Researcher: The target is Fimbria A protein from Gammaproteobacteria: MKKIILATLISGVMSSSALAVDAGSGTVTFSGSIIEAPCSIAPGEENQEVALGQVSNVTLDNGSESSAQPFQIKLEGCNLKGDNQVAVTFKGTEAGTNTGYLQITGDATGAAVKIMNGSGAQIKVNSSAKQNYVEGNNTLKFQASLIGLQLVDKDSKPLPVTPGQFQAVTNFTLAYN

The starting design is a 68-residue minibinder: QEEDLDDFEDFLEYLLRKNGNGKIQTGMIVIFDDPDPNSPAGRARRAARRALMRQNNARARRLLRRAQ

This is the structural model for those sequences.
């Protein structure tokens, strides 16, 4: 009885004639990988664009930061196998020395991106930050803002922030124990 | 930009050796501002951003497949 039911389900894939268009047969190819990680990243969440709003040069010239913009990483189907922590790392080019800020490129100069957790604490670029997760679906919450670097020229005179378009690129990793 | 991708691949290989068994997931985030996003230049910048993300994903997926 159970084996007959299973065989019927398998045959259904081969008879999906809705994919056969234009006098031929169609083939649906399923691709992907099975991972050992406790969670899956929700589809489309592995690539994100985070738009920051325009920020006053006066604010950034003082070393202050813009209003933070939230972003997130959605995890699905999490299964607890031991501890309930994931180590998040945002890899990228650090702006300056020991700032933990992500370097920008483009027309704007004198600023960098500060990445923060959901509580507003900085997550330094290239450093691991742990977050807790639960069984089922999870949302890892983060924030990004623009911050002024307060650069100086060779005569130690302030270099003002230059406005313009910019982007900053980071690859994230999620490492489970 | 290409140098940044090589640095990430080295880090990913380090993590794979350290953690083993493919307990690593990856992705890419581009943080940006464009004061004129609907101009021809703004649309071109958006297209370039998305092409970069596709390239990075393809490289990362190839590396993860070789490790598994």
């Amino acid at each position: 009885m159970k084996k007959i039911i299973l065989a019927t389900l398998i045959s259904g894939v081969m008879s999906s004639s809705a994919l056969a268009v234009d006098a031929g047969s169609g083939t649906v190819t399923f691709s992907g990988s099975i991972i050992e990680a406790p969670c899956s990243i929700a589809p489309g969440e592995e690539n994100q664009e985070v738009a920051l709003g325009q920020v006053s040069n006066v604010t950034l010239d003082n070393g202050s930061e813009s209003s933070a913009q939230p972003f997130q990483i959605k995890l699905e189907g999490c299964n607890l196998k031991g501890d309930n922590q994931v180590a998040v790392t945002f890899k990228g080019t650090e702006a300056g020395t020991n700032t933990g800020y992500l370097q920008i490129t483009g027309d704007a100069t004198g600023a960098a991106v500060k990445i923060m957790n959901g509580s507003g604490a900085q997550i330094k670029v290239n450093s691991s930050a742990k977050q807790n997760y639960v069984e089922g679906n999870n949302t890892l919450k983060f924030q990004a803002s623009l911050i002024g670097l307060q650069l100086v020229d060779k005569d130690s005179k302030p270099l003002p922030v230059t406005p313009g378009q910019f982007q900053a690129v980071t690859n994230f990793t999620l490492a489970y124990n | 930009q290409e140098e940044d991708l090589d640095d990430f691949e080295d880090f990913l290989e380090y993590l794979l050796r350290k953690n083993g068994n493919g307990k690593i997931q990856t992705g890419m985030i581009v943080i940006f501002d464009d004061p004129d996003p609907n101009s021809p230049a703004g649309r071109a910048r958006r297209a370039a951003r998305r092409a970069l993300m596709r390239q990075n994903n393809a490289r990362a997926r190839r590396l993860l497949r070789r490790a598994q």

Where does it sit?

Modeller: The binder lays a strand between two target stretches, pairing its backbone with Glu46 to Leu52 on one side and Phe166 to Tyr176 on the other. Binder Ile29 and Ile31 point into a largely hydrophobic groove, and two helices cover the neighbouring surface. All structures and outcomes here are predicted rather than measured, so real binding may differ.

Researcher: What do the binder mutations Asn21Ser and Val30Ile do in the first trial?

Modeller: Computed binding goes up, and this becomes the working design. Ile30 keeps the strand pairing and offers a larger branched side chain to target Gln167 and Val169, possibly fitting more snugly. Loop residue Ser21 has no lasting contact, but neither mutation is tested alone.

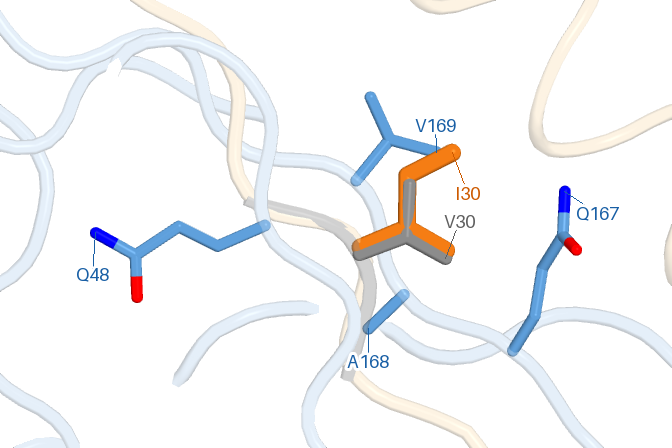
Val30Ile near target Gln167 and Val169, with the old side chain gray, the new one orange and target residues blue. Only one of the repeated predictions is pictured each time, with dashes for its possible hydrogen bonds; only those that persist from model to model count as bonds in the text.

Researcher: What about Phe11Asp, Gly22Met and Lys23Tyr?

Modeller: They are predicted to diminish binding sharply, leaving no reliable placement. Phe11, in the binder's first helix, normally lies against target Thr89, Lys91 and Thr173. A short, charged aspartate may cover that patch poorly, though the two loop mutations could also contribute.

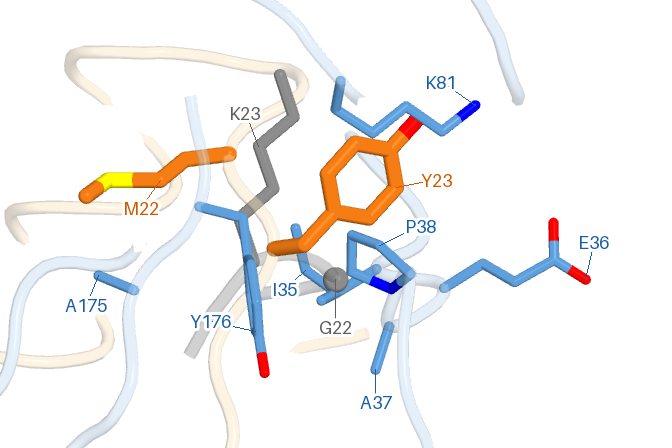
Lys23Tyr and Gly22Met near target Ala37, Pro38 and Tyr176.

Researcher: And Met28Phe, Phe32Met and Arg50Asn?

Modeller: Computed binding goes down steeply. The strand stays paired, but binder position 28 leaves target Val169, position 32 stops packing against target Val50 and Ala51, and position 50 loses its salt bridge to target Glu49. Backbone pairing alone seems insufficient.

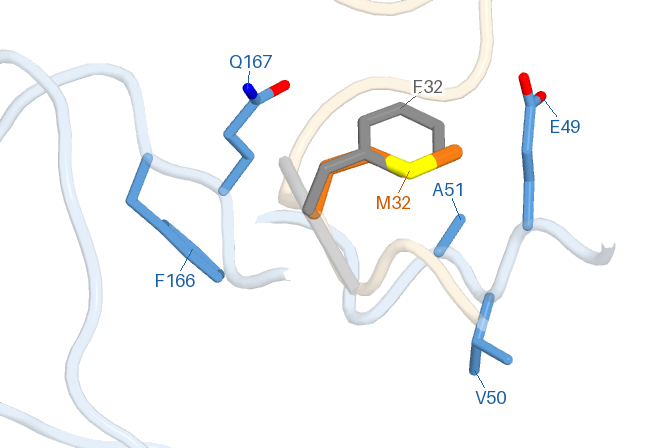
Phe32Met beside target Glu49, Val50 and Ala51.

Researcher: How do Asn19Ser, Ile30Trp and Pro35Leu fare?

Modeller: Predicted binding falls a long way. Trp30 adds contacts with target Glu49 and Gln167, but the shorter Ser19 loses a hydrogen bond to the backbone of target Tyr176, and Leu35 lacks proline's contact with target Gly164. Those losses may outweigh the gains.

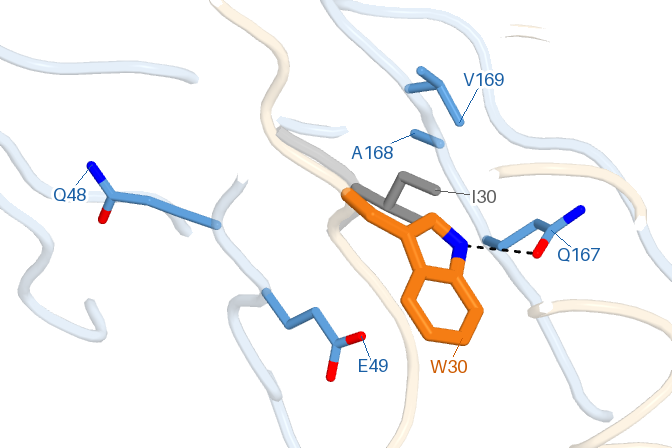
Ile30Trp among target Glu49, Gln167 and Val169.

Researcher: What happens with Phe32Leu and Arg49Val?

Modeller: Computed binding goes down. Leu32 still touches target Gln167 but lacks the ring's packing across target Glu49, Val50 and Ala51. Val49, in the binder's second helix, reaches target Glu49 but cannot form arginine's salt bridge. Either loss could matter.

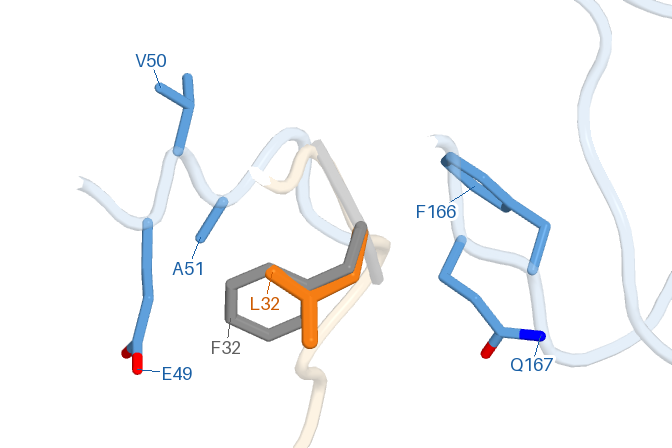
Phe32Leu beside target Glu49, Ala51 and Gln167.

Researcher: And Gly22Tyr, Ile31Leu and Arg46Gln?

Modeller: These are predicted to diminish binding greatly, with no trustworthy pose. Binder Ile31 normally nestles among target Val50, Leu52, Val113, Ile115 and Ala144, whereas binder Arg46 only grazes the surface. Leucine's different branching may suit that pocket poorly, or tyrosine may disturb the loop.

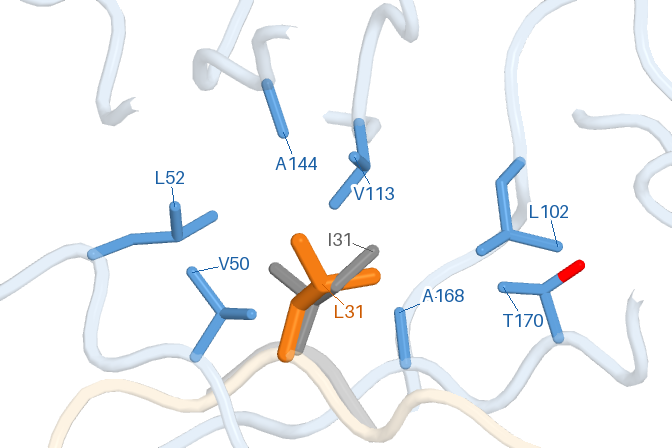
Ile31Leu among target Val50, Leu52, Val113 and Ala144.

Researcher: What about Leu12Ser with Lys23Arg?

Modeller: Computed binding drops sharply, and the binder's placement is uncertain. Arginine keeps the charge of Lys23, which lies against target Tyr176 and Asn177. Leu12 has no stable target contact, so serine might instead weaken the binder's own fold. The contacts don't settle it.

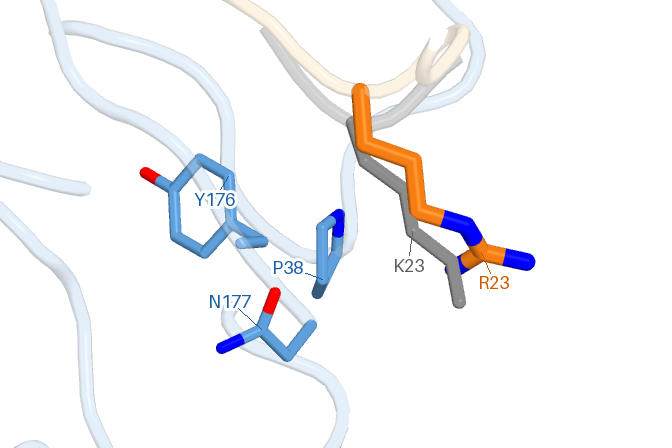
Lys23Arg near target Pro38, Tyr176 and Asn177.

Researcher: And Leu5Glu with Asn56Lys?

Modeller: Modelled binding goes far down, without a dependable pose. In the working design, binder Asn56 hydrogen-bonds to target Asn171, which binder Leu5 just brushes. New charges around this neutral residue may be poorly accommodated.

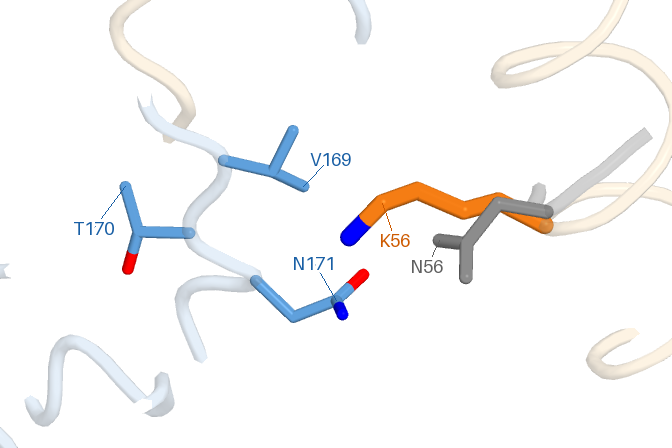
Asn56Lys overlaid on the earlier pose, near target Val169 and Asn171.

Researcher: What do Ile24Val, Gln25His and Met28Phe do to the strand?

Modeller: They are predicted to diminish binding severely, and no convincing complex emerges. Binder Gln25 normally hydrogen-bonds to target Tyr176 and the backbone of target Cys39, a geometry histidine may not reproduce. The other mutations alter side chains touching target Ala175 and Val169, so the cause stays open.

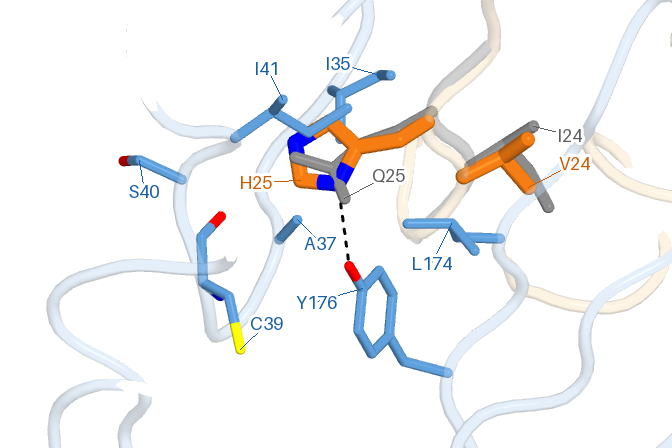
Gln25His and Ile24Val near target Cys39, Leu174 and Tyr176.

Researcher: How about Asn19Ser, Phe32Met and Asp33Leu?

Modeller: Computed binding goes down heavily. Leu33 adds packing against target Gln165, but Ser19 again loses the hydrogen bond to target Tyr176, and Met32 gives up packing on target Glu49, Val50 and Ala51. A flexible chain probably replaces the flat ring poorly.

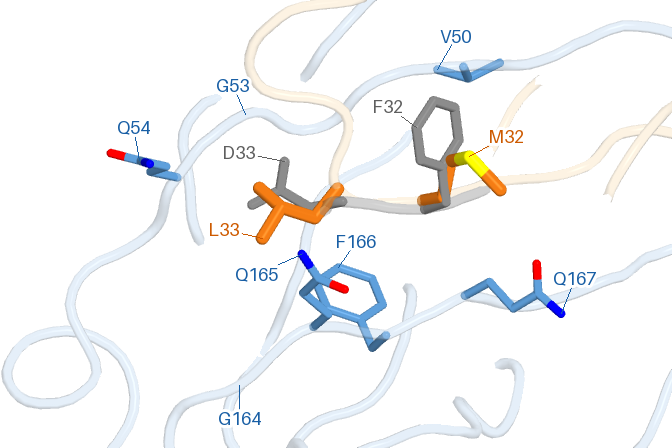
Phe32Met and Asp33Leu near target Val50, Gln54 and Gln165.

Researcher: And Lys23Arg, Phe32Tyr and Met53Phe?

Modeller: Together they are predicted to boost binding, and all three enter the working design. Tyr32 preserves the ring's contacts, Phe53 covers target Asn47, Gln48 and Glu49 as methionine did, and Arg23 adds target Ile35. Broader packing may explain the gain, despite binder Arg50 losing its salt bridge. Arginine's acceptance here also points toward Leu12Ser as the problem in that earlier pair.

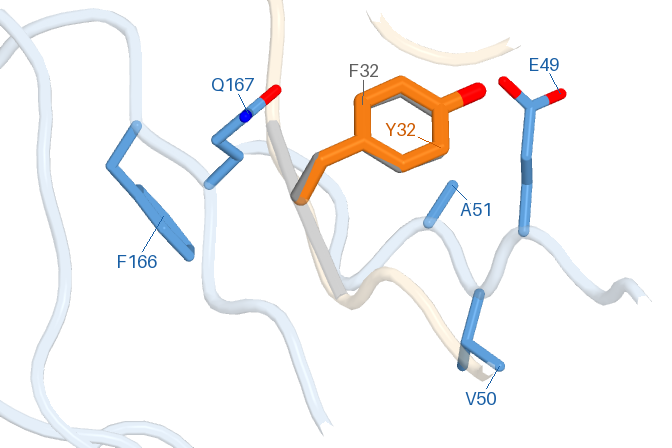
Phe32Tyr beside target Glu49, Val50, Ala51 and Gln167.

Researcher: What comes of Gly22Glu, Ile24Val and Asn38Asp?

Modeller: Computed binding goes up, and these are carried forward too. Glu22 trades a backbone hydrogen bond with target Ala37 for packing on target Ile35. The smaller Val24 leaves target Ala175, which binder Leu15 now touches, perhaps because the helix has more room. Asp38 makes no persistent contact, and the individual contributions are unresolved.

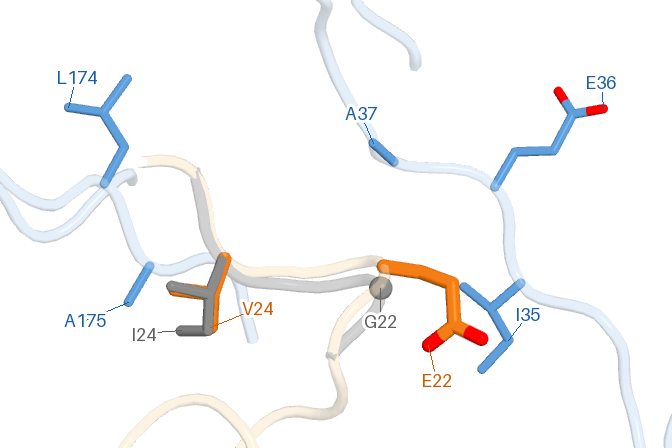
Gly22Glu and Ile24Val near target Ile35, Ala37 and Ala175.

Researcher: And Phe11Glu, Asn56Thr and Asn57Ser?

Modeller: Predicted binding plunges, and the pose becomes unreliable. This is another acidic replacement of binder Phe11, suggesting that its patch prefers a ring even with target Lys91 nearby. Shortening binder Asn57 could also cost its hydrogen bond to target Asn47.

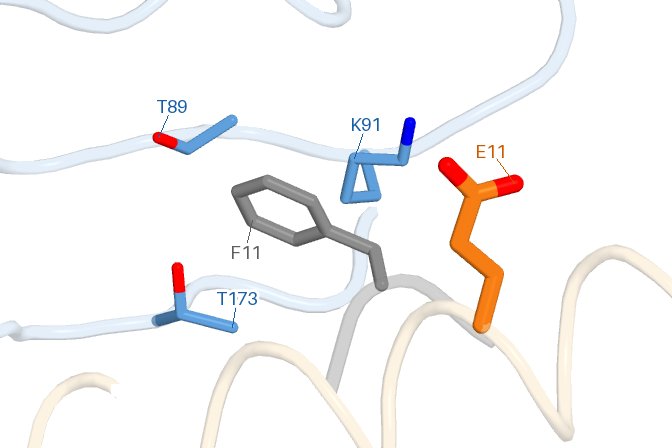
Phe11Glu overlaid on the earlier pose, near target Thr89, Lys91 and Thr173.

Researcher: What about Arg23Gln, Ile30Leu and Phe53Leu?

Modeller: The combination is predicted to diminish binding strongly. Gln23 shifts its packing from target Tyr176 and Asn177 to target Pro38 and Lys81. Leu30 leaves target Gln167 and Val169 for target Glu49, and Leu53 loses steady contact altogether. Shape seems to matter, beyond simply being hydrophobic.

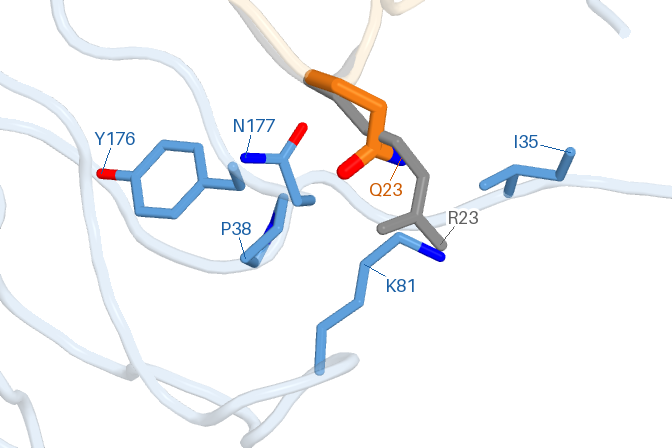
Arg23Gln among target Pro38, Lys81, Tyr176 and Asn177.

Researcher: How do Val24Ile and Thr26Ile fare?

Modeller: Computed binding goes down. Ile26 rests against target Thr173 but has no hydroxyl to bond with the backbone of target Phe172. Ile24 only skims target Leu174, as valine did, while binder Leu15 loses target Ala175. The missing bond or extra bulk could be responsible.

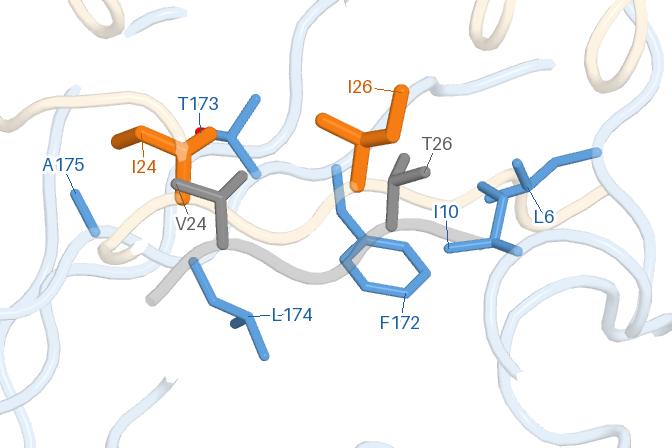
Thr26Ile and Val24Ile along target Phe172, Thr173, Leu174 and Ala175.

Researcher: And Phe8Tyr, Arg23Trp and Ile29Val?

Modeller: Computed binding is essentially unchanged, so the working design stays. Tyr8 keeps its packing and adds target Thr173, while Val29 still reaches target Phe71 and Phe172. Trp23 retains target Tyr176 but exchanges target Asn177 for Pro38 and Lys81. Each mutation may be tolerated, or their effects may cancel.

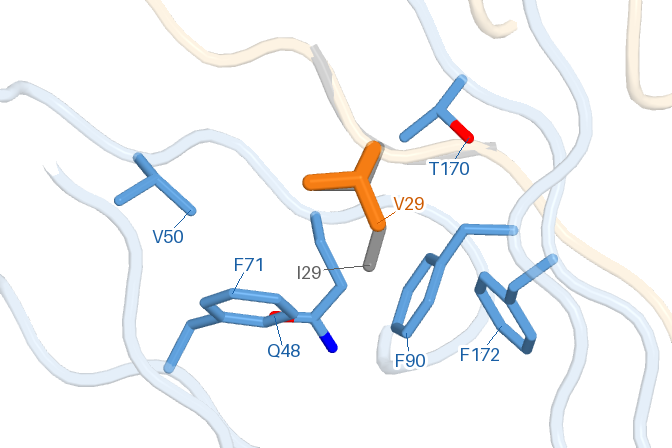
Ile29Val among target Gln48, Phe71, Thr170 and Phe172.

Researcher: What happens with Thr26Asn, Tyr32Phe and Arg45Lys?

Modeller: Modelled binding goes down sharply, with no credible placement. Phenylalanine already fits position 32 in earlier designs, so suspicion falls more on replacing binder Thr26, which bonds to target Phe172, or binder Arg45, which leans on target Gln165.

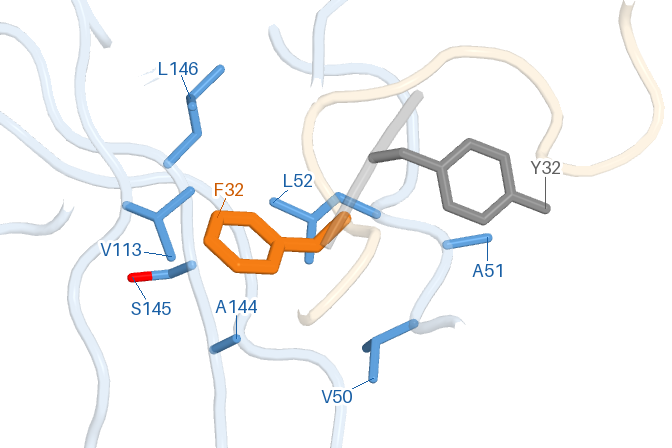
Tyr32Phe overlaid on the earlier pose, with target Val50, Ala51 and Leu52.

Researcher: And Gln25Phe, Gly27Ala and Phe53Arg?

Modeller: They are predicted to diminish binding drastically, leaving the pose unresolved. Phe25 cannot make glutamine's side-chain hydrogen bonds, Ala27 adds a methyl where the strand pairs with target Phe172, and Arg53 replaces a packing ring with a flexible charge. Any of these could disrupt the fit.

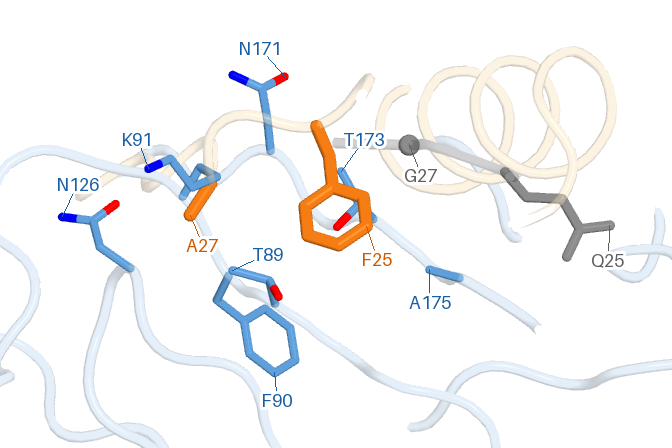
Gln25Phe and Gly27Ala overlaid on the earlier pose, with target Asn171, Thr173 and Ala175.

Researcher: Which design comes out best overall?

Modeller: The one carrying Asn21Ser, Gly22Glu, Lys23Arg, Ile24Val, Val30Ile, Phe32Tyr, Asn38Asp and Met53Phe. Its computed binding is far above the start's, and its interface is confidently predicted: QEEDLDDFEDFLEYLLRKNGSERVQTGMIIIYDDPDPDSPAGRARRAARRALFRQNNARARRLLRRAQ

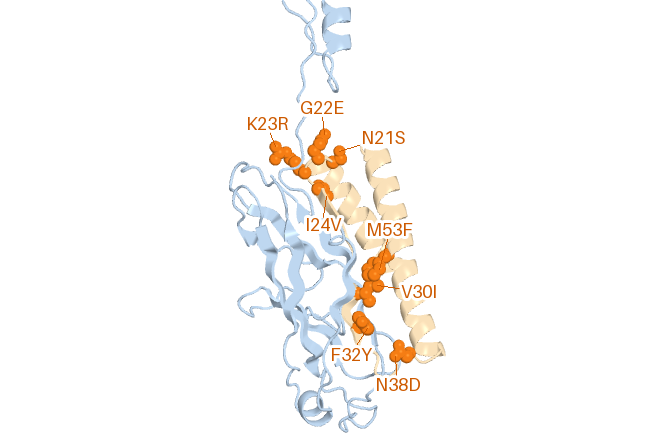
The final complex, with the target pale blue, the binder pale orange and side chains that differ from the start as orange spheres.

Researcher: So what does this target want from a binder?

Modeller: The predictions favor a strand paired along both edges of the groove, with hydrophobic, beta-branched side chains at binder positions 29 to 31: isoleucine or perhaps valine at 29, and isoleucine at 30 and 31. They also favor hydrogen-bonding Asn19, Gln25 and Thr26, compact Val24 and Gly27, and an aromatic ring at 32. On the helices, they favor Phe11 against target Thr89, Lys91 and Thr173, Phe53 across target Asn47 to Glu49, and Arg49 paired with target Glu49.

They disfavor acids at binder position 11, leucine at 30 or 31, nonaromatic replacements at 32, and losing those polar anchors. Because every trial combines mutations, these individual preferences remain inferences.